The target is a small ubiquitin-related modifier 2-like protein from the olive family, Oleaceae, or possibly one domain of it.

Target sequence: MAVNSNGKRPLEMPIDHPKIKLCIKTQDGDEVYYRVRRDRKIHSLLMAYCKEKNFEYEVMRFVYDGRRLDVKKTPDEIGMEDEDSIDAFTHGSGGGYLTMTLG

The site spans strand residues Lys21 and Tyr33 to Arg37, a helix face from Ser44 to Glu52, and loops that include Arg40 and the N-terminal stretch. The binder is a nanobody, numbered sequentially along its chain rather than by an antibody scheme.

Starting design: QVQLVESGGGLVQAGGSLRLSCAASGFTFTNSDPYWYRQAPGKEREWVAAITARGGITRYADSVKGRFTISRDNAKNTVYLQMNSLKPEDTAVYYCNVLEFLTPDVAAEYWGQGTQVTVSA

The predicted pose of the binder on its target:
């Protein structure tokens, strides 16, 4: 089987599974990039993000394409594309600010 | 704090050799797939080589096959690029790129600052 020989970038990650690149942006402008599987619930990314940032998952709010993410859906079910962004907020008791990112 | 620090770049005559190093800290290196990329002046960044977390599979761009060898030393948290038979067209900034698997399904992506390689005719 002929493979793409132009050498512009590797196609696998991990080698045997498709992956998309997603960015999680915080309200302070911090951006963290992840490679995730299209066929796993987005909840797994959000938990990994919270663990890496030492945030409590339960106080976080995640928004994609102007809407709160349904964490039980996969990137494919949500319709995410490579290079898309998720906005992350701390869910304050007063609710205090709104930032919308349209990917 | 995650750091990737490239070293080993420099000026070398055509036909010569260099060995680049990328020292990693602040994450679990043994769960990572390292890559080398390069970017020549006025050109897009291009992939050069990759090695899997366990080191059993390596991949190379066609332009470097047979001349470059990627390897890793997990005890030193370091990935290497041995560059032999260097040509002027290999002149570029070389970047270390690492994907750290946080779970089997989620990987964080890191980039180093780059190291300059200049190959004179």
């Amino acid at each position: 089987m002929a493979v793409n020989s132009n050498g512009k970038r590797p196609l696998e990650m991990p080698i045997d599974h498709p992956k998309i690149k997603l960015c999680i942006k915080t309200q302070d402008g911090d951006e963290v990039y992840y490679r995730v599987r299209r066929d796993r619930k987005i909840h797994s990314l959000l938990m990994a993000y919270c663990k890496e940032k030492n945030f409590e998952y339960e106080v976080m709010r995640f928004v994609y394409d102007g809407r709160r993410l349904d964490v039980k859906k996969t990137p494919d079910e949500i319709g995410m594309e490579d290079e898309d962004s998720i906005d992350a907020f701390t869910h304050g008791s007063g609710g205090g600010y709104l930032t919308m990112t349209l990917g | 704090q995650v750091q990737l620090v490239e070293s080993g770049g420099g000026l070398v005559q055509a036909g010569g050799s260099l060995r680049l190093s990328c020292a990693a800290s602040g994450f679990t290196f043994t769960n990572s797939d390292p890559y080398w990329y390069r970017q020549a002046p006025g050109k897009e960044r291009e992939w050069v080589a990759a090695i899997t977390a366990r080191g059993g599979i390596t991949r190379y761009a066609d332009s470097v096959k047979g001349r470059f060898t990627i390897s890793r030393d997990n005890a030193k948290n370091t990935v290497y690029l041995q560059m032999n038979s260097l040509k002027p067209e290999d002149t570029a900034v070389y970047y270390c790129n690492v994907l750290e698997f946080l779970t089997p399904d989620v990987a964080a992506e890191y980039w180093g600052q780059g190291t300059q390689v200049t190959v004179s005719a």

Every structure and binding outcome here is computed, not measured. At the start, the binder's CDR3 loop pairs backbone to backbone with the target strand and lays hydrophobic side chains against the helix.

The first trial puts arginine in place of both Tyr35 in CDR1 and Leu99 in CDR3. Set against the starting design, this variant is predicted to be a weaker binder. The pose shifts, and position 35 gives up its packing on the target's Pro10. The binder's new Arg99 still lies against the target's Arg35, but now brings like charges together, a plausible penalty.

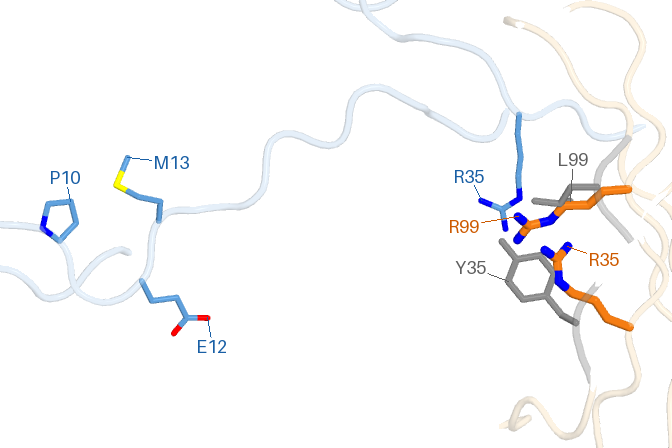
Arginine in place of Tyr35 and Leu99 near target Pro10 and Arg35, with old side chains gray, new ones orange and target residues blue. Dashes in these pictures mark polar contacts in a single prediction; a bond that most other predictions lack is treated as absent in the text.

The next trial has phenylalanine in place of Tyr35, aspartate in place of Phe101 and Glu109, and proline in place of Leu102. As a result, much predicted affinity is lost, and no reliable pose emerges. Leu102 had rested on the target's Tyr34, Ala48 and Glu52, and Phe101 on its Pro14. Proline constrains the backbone and aspartate is poor at nonpolar packing, so either may contribute.

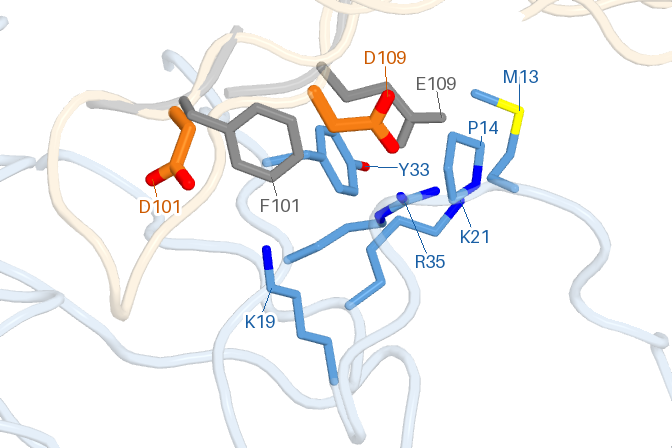
Aspartate in place of Phe101 and Glu109, with target Pro14, Lys21, Tyr33 and Arg35.

Now CDR3 takes phenylalanine in place of Leu99, tyrosine in place of Phe101, asparagine in place of Asp105 and glycine in place of Ala107. The short version: likely far worse binding, with the placement uncertain. Asparagine lacks the charge with which Asp105 formed salt bridges to the target's Arg37 and Arg40. Glycine may also loosen the backbone where Ala107 paired with the target's Arg35.

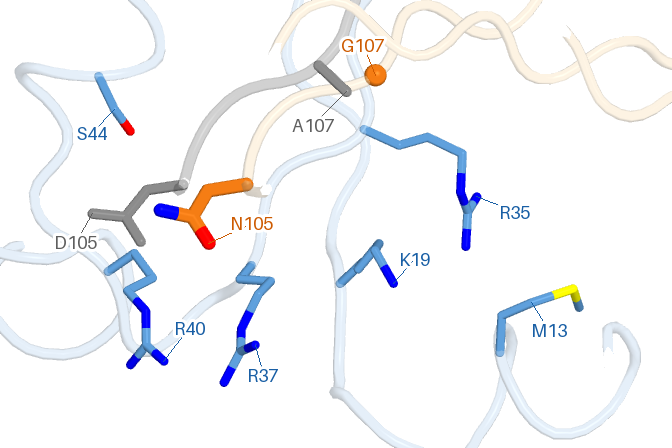
Asparagine in place of Asp105 and glycine in place of Ala107, with target Arg35, Arg37 and Arg40.

The following trial sets tyrosine in place of Arg59 in CDR2 and glutamate in place of Val106. Once these mutations are made, the modelled interaction is severely undermined and has no dependable geometry. Arg59 only grazed the target's Glu12, whereas Val106 nestled among its Val36, Leu45 and Ala48. Burying a charge in that hydrophobic patch is the likelier problem.

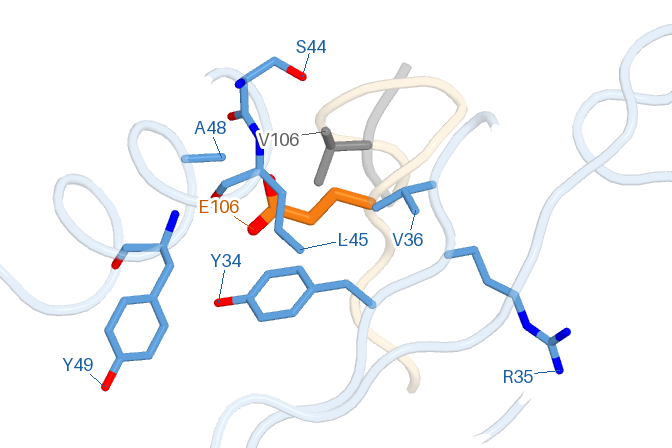
Glutamate in place of Val106, overlaid on the earlier pose, with target Val36, Leu45 and Ala48.

Next come tryptophan in place of Asp105 and serine in place of Ala108. Put simply, the binder is expected to stick far less tightly, and it cannot be placed with confidence. Tryptophan is bulky and offers no charge to the target's Arg37 and Arg40, while serine makes the contact with its Tyr34 more polar. Their effects cannot be separated.

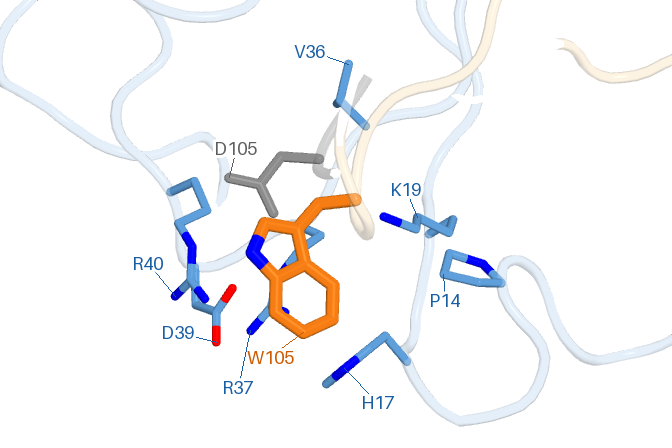
Tryptophan in place of Asp105, overlaid on the earlier pose, with target Arg37 and Arg40.

Another trial uses serine in place of Thr30 in CDR1 and tyrosine in place of Ala108. This variant is predicted to be a stronger binder than the starting design and becomes the best design so far. Tyr108 keeps the packing on the target's Tyr34 and adds a hydrogen bond to its Glu52, which may explain the gain, since position 30 makes no lasting contact. As the pose shifts, Leu99 reaches the target's Lys19, while Leu102 leaves its Ala48 and Glu109 loses its backbone bond to Tyr33.

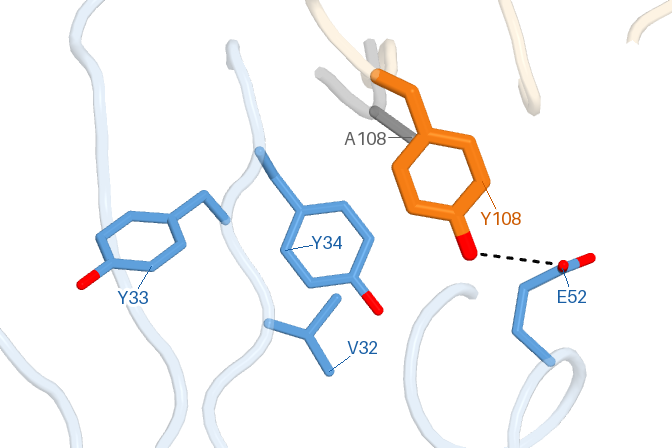
Tyrosine in place of Ala108, with target Tyr34 and Glu52.

Building on that, the next trial has lysine in place of Ile51, serine in place of Thr52 and Ala107, and alanine back in place of Tyr108. As a result, predicted affinity is gained, and all these mutations are carried forward. Ser107 keeps the backbone bond to the target's Arg35. Ala108 still touches its Tyr34, so the hydrogen bond from Tyr108 appears dispensable here.

The CDR2 newcomers only brush the target's Leu11, but the pose moves: the binder's Asp33 now packs on Leu11, and its Tyr35 on Arg9 and Pro10. This hold on the N-terminal stretch may outweigh the lost salt bridge between Glu109 and the target's Arg35.

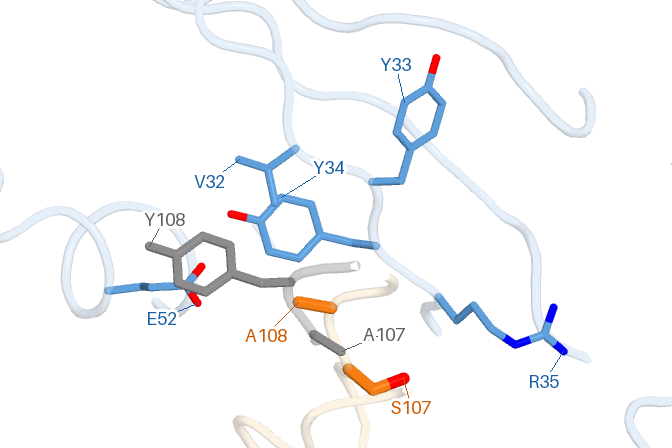
Alanine in place of Tyr108 and serine in place of Ala107, with target Tyr34, Arg35 and Glu52.

Then come leucine in place of Lys51, tyrosine in place of Glu100, glycine in place of Val106 and lysine in place of Ser107. The short version: likely much worse binding, without a trustworthy pose. Removing Glu100 should relieve repulsion from the target's Glu52. However, glycine leaves nothing to fill the hydrophobic patch, and Lys107 puts a positive charge beside the target's Arg35.

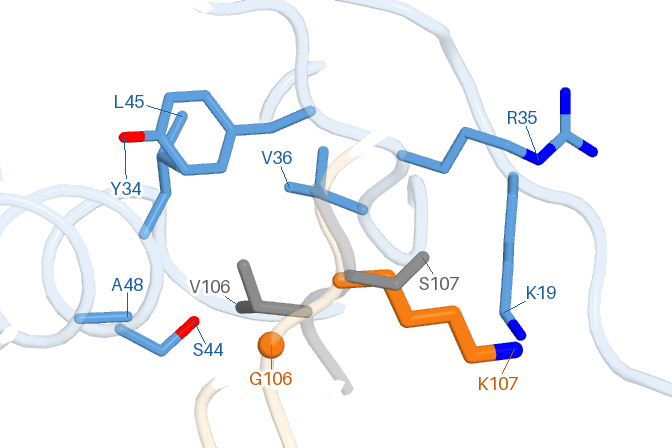
Glycine in place of Val106 and lysine in place of Ser107, overlaid on the earlier pose, with target Arg35, Val36, Leu45 and Ala48.

The next variant carries histidine in place of Phe101 and aspartate in place of Glu109. Once these are in, the predicted interaction is undermined. Position 101 has no stable contact before or after. Asp109 keeps the salt bridge to the target's Lys21 but trades Arg9 for Arg35. The pose shifts, and the binder's Asp33 and Tyr35 let go of the target's Leu11, which may be the real cost.

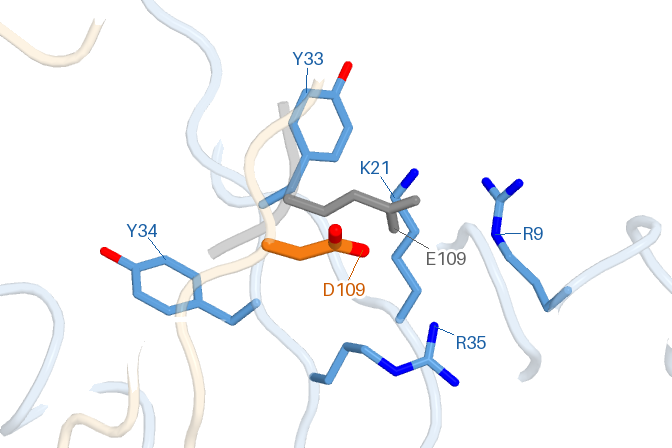
Aspartate in place of Glu109, with target Arg9, Lys21, Tyr33 and Arg35.

A further trial places glutamine in place of Leu99, glutamate in place of Asp105, aspartate in place of Ser107 and histidine in place of Tyr110. Put simply, the binder is modelled to stick much less tightly, and its position is unresolved. Leu99 had packed on the target's Arg9 and Arg35, and Tyr110 had hydrogen bonded to its Glu52. Glu105 keeps the charge but adds length, which may fit poorly between the target's Arg37 and Arg40.

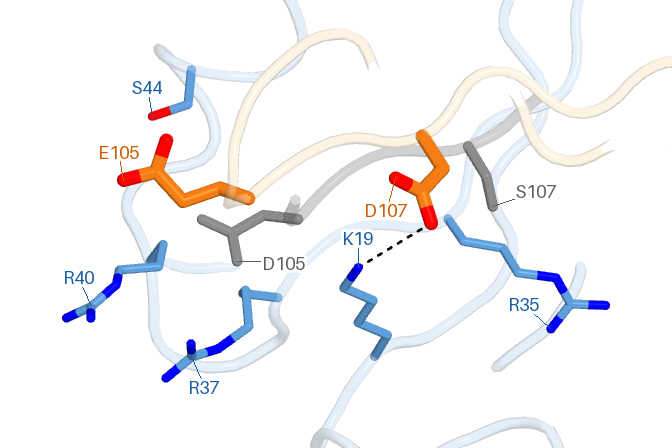
Glutamate in place of Asp105 and aspartate in place of Ser107, with target Arg35, Arg37 and Arg40.

Now the binder gets leucine in place of Asp33, tyrosine in place of Asp105, methionine in place of Ala108 and valine in place of Glu109. Against the best design so far, this variant is predicted to be a far weaker binder, with no convincing pose. It removes the acids that paired with the target's Arg37 and Arg40, and with its Arg9 and Lys21. Extra hydrophobic surface is probably a poor substitute on so basic a site.

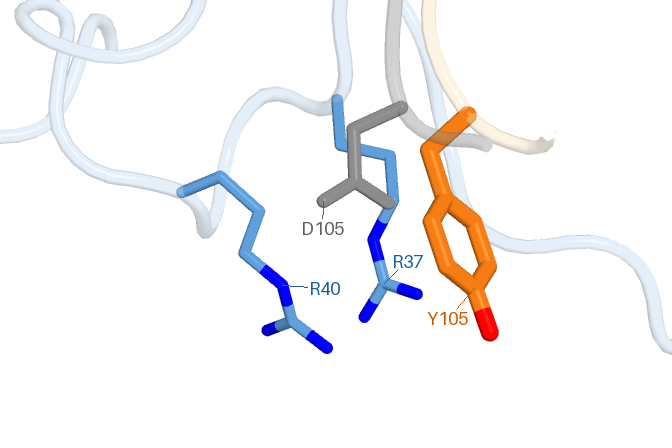
Tyrosine in place of Asp105, overlaid on the earlier pose, with target Arg37 and Arg40.

The next set is leucine in place of Pro34, isoleucine in place of Lys51, glycine in place of Arg54 and aspartate in place of Glu109. As a result, a great deal of computed affinity is lost, and the complex cannot be modelled reliably. Of the replaced residues, only Glu109 engaged the target firmly, and aspartate retains its charge. The contacts do not explain a drop this large.

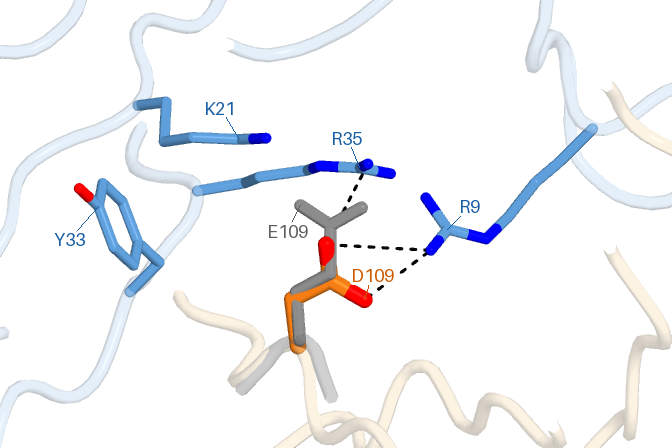
Aspartate in place of Glu109, with target Arg9, Lys21, Tyr33 and Arg35.

Another trial combines lysine in place of Ser52, leucine in place of Asn97, glutamate in place of Asp105 and tyrosine in place of Glu109. The short version: likely far worse binding. In the shifted pose, Leu97 packs on the target's Leu11 but loses the hydrogen bond to Arg9. Glu105 holds the target's Arg40 but not Arg37, and Tyr109 swaps salt bridges for broad packing. The binder's Asp33 and Tyr35 also lose N-terminal contacts, and the new packing apparently cannot compensate.

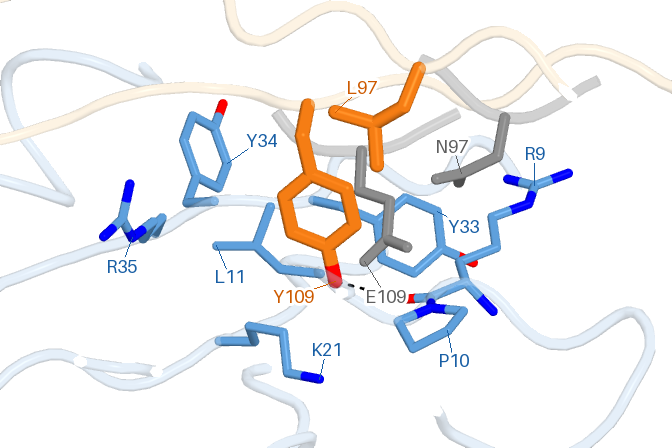
Tyrosine in place of Glu109 and leucine in place of Asn97, with target Arg9, Leu11, Lys21 and Tyr33.

Next are valine in place of Pro34, arginine in place of Ile57, glutamate in place of Pro104 and aspartate in place of Glu109. Once these mutations are made, the predicted interaction is strengthened, giving a new best design so far. Ile57 only skimmed the target's Leu11, whereas the long Arg57 packs on it and hydrogen bonds to its backbone. Asp109 gives up the target's Lys21 but keeps Arg9 and Tyr33, and the binder's framework Tyr37 gains a hydrogen bond to Arg9. Val34 and Glu104 make no steady contact.

Asp109 also appeared in variants that fared worse, so its value seems to depend on its surroundings. A firmer hold on the N-terminal stretch is a reasonable explanation here, though no mutation is isolated.

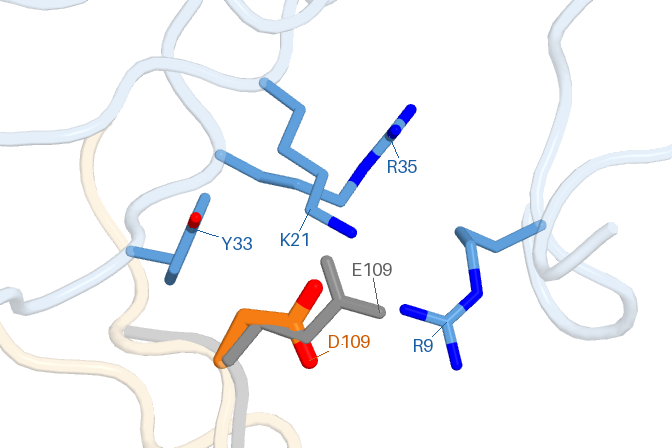
Aspartate in place of Glu109, shown with target Arg9, Lys21, Tyr33 and Arg35.

From there, a trial puts tryptophan in place of Arg57, glutamine in place of Leu99, isoleucine in place of Leu102 and tyrosine in place of Asp109. Put simply, the binder is expected to stick far less tightly. Trp57 loses the target's Leu11, Ile102 loses its Tyr34, and Gln99 trades packing for a hydrogen bond to its Arg35. Tyr109 spreads along the strand but forfeits the salt bridge to the target's Arg9. The pose shifts, and CDR1 again sheds N-terminal contacts.

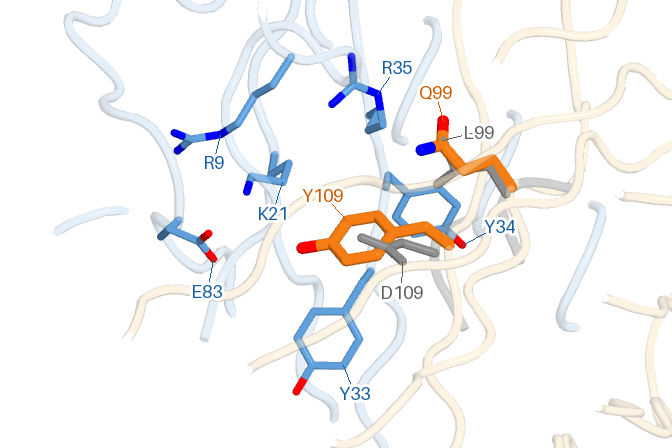
Tyrosine in place of Asp109 and glutamine in place of Leu99, with target Arg9, Lys21, Tyr33 and Arg35.

The following trial has methionine in place of Ala50 and serine in place of Leu102. Set against the best design so far, this variant is predicted to be a much weaker binder. Ala50 packed on the target's Leu11, but the larger methionine does not. Ser102 hardly reaches the target's Ala48 and leaves Tyr34 and Glu52, probably because it is too small. The shifted pose brings new polar contacts with the target's Lys19 and Arg35, but costs CDR1 packing on Arg9, Pro10 and Leu11.

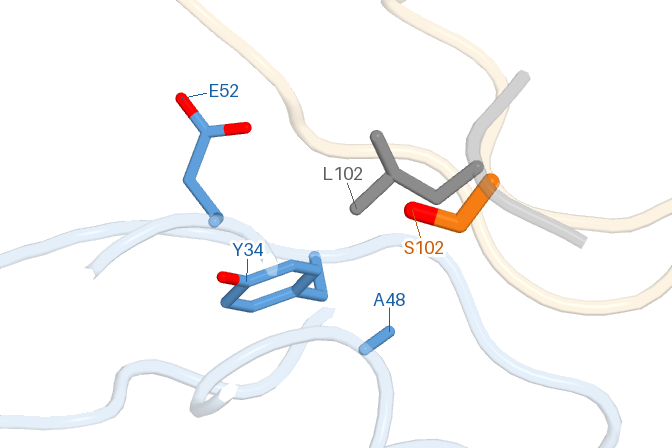
Serine in place of Leu102, with target Tyr34, Ala48 and Glu52.

The best design overall is the one that introduced Arg57. It is predicted to bind far better than the start, with a confidently modelled interface, and differs by Ser30, Val34, Lys51, Ser52, Arg57, Glu104, Ser107 and Asp109.

Final design: QVQLVESGGGLVQAGGSLRLSCAASGFTFSNSDVYWYRQAPGKEREWVAAKSARGGRTRYADSVKGRFTISRDNAKNTVYLQMNSLKPEDTAVYYCNVLEFLTEDVSADYWGQGTQVTVSA

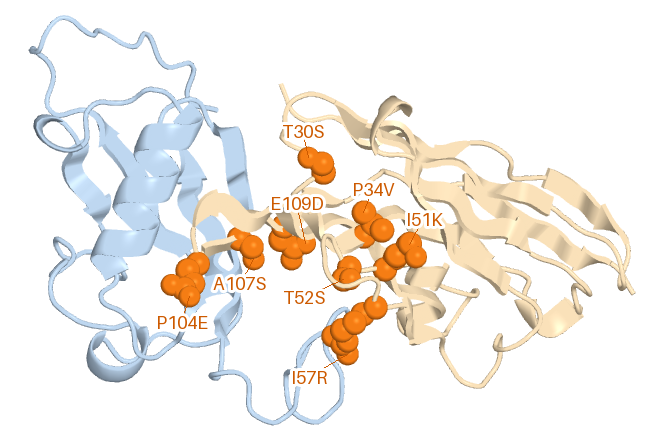
The whole final complex, with the target pale blue, the binder pale orange and side chains that differ from the start as orange spheres.

The predictions favor a CDR3 that pairs with the target strand through the backbones of positions 107 and 109. They favor aspartate at 105 for the target's Arg37 and Arg40, and an acid at 109 for its Arg9. Hydrophobic packing comes from Val106 against the target's Val36, Leu45 and Ala48, Leu102 against its Tyr34 and the helix, and Leu99 against its Arg9 and Arg35. Alanine or serine suits 107, and alanine suffices at 108.

They also favor holding the target's Arg9 to Leu11, with the binder's Asp33, Tyr35, Ala50 and Arg57 supplying packing and its Tyr37, Arg57 and Asn97 supplying hydrogen bonds. Because mutations always came in groups, the cautions are inferences: avoid replacing Asp105, removing the charge at 109, shrinking or polarizing 102 and 106, placing positive charge beside the target's Arg35, and making changes that pull the binder off the N-terminal stretch.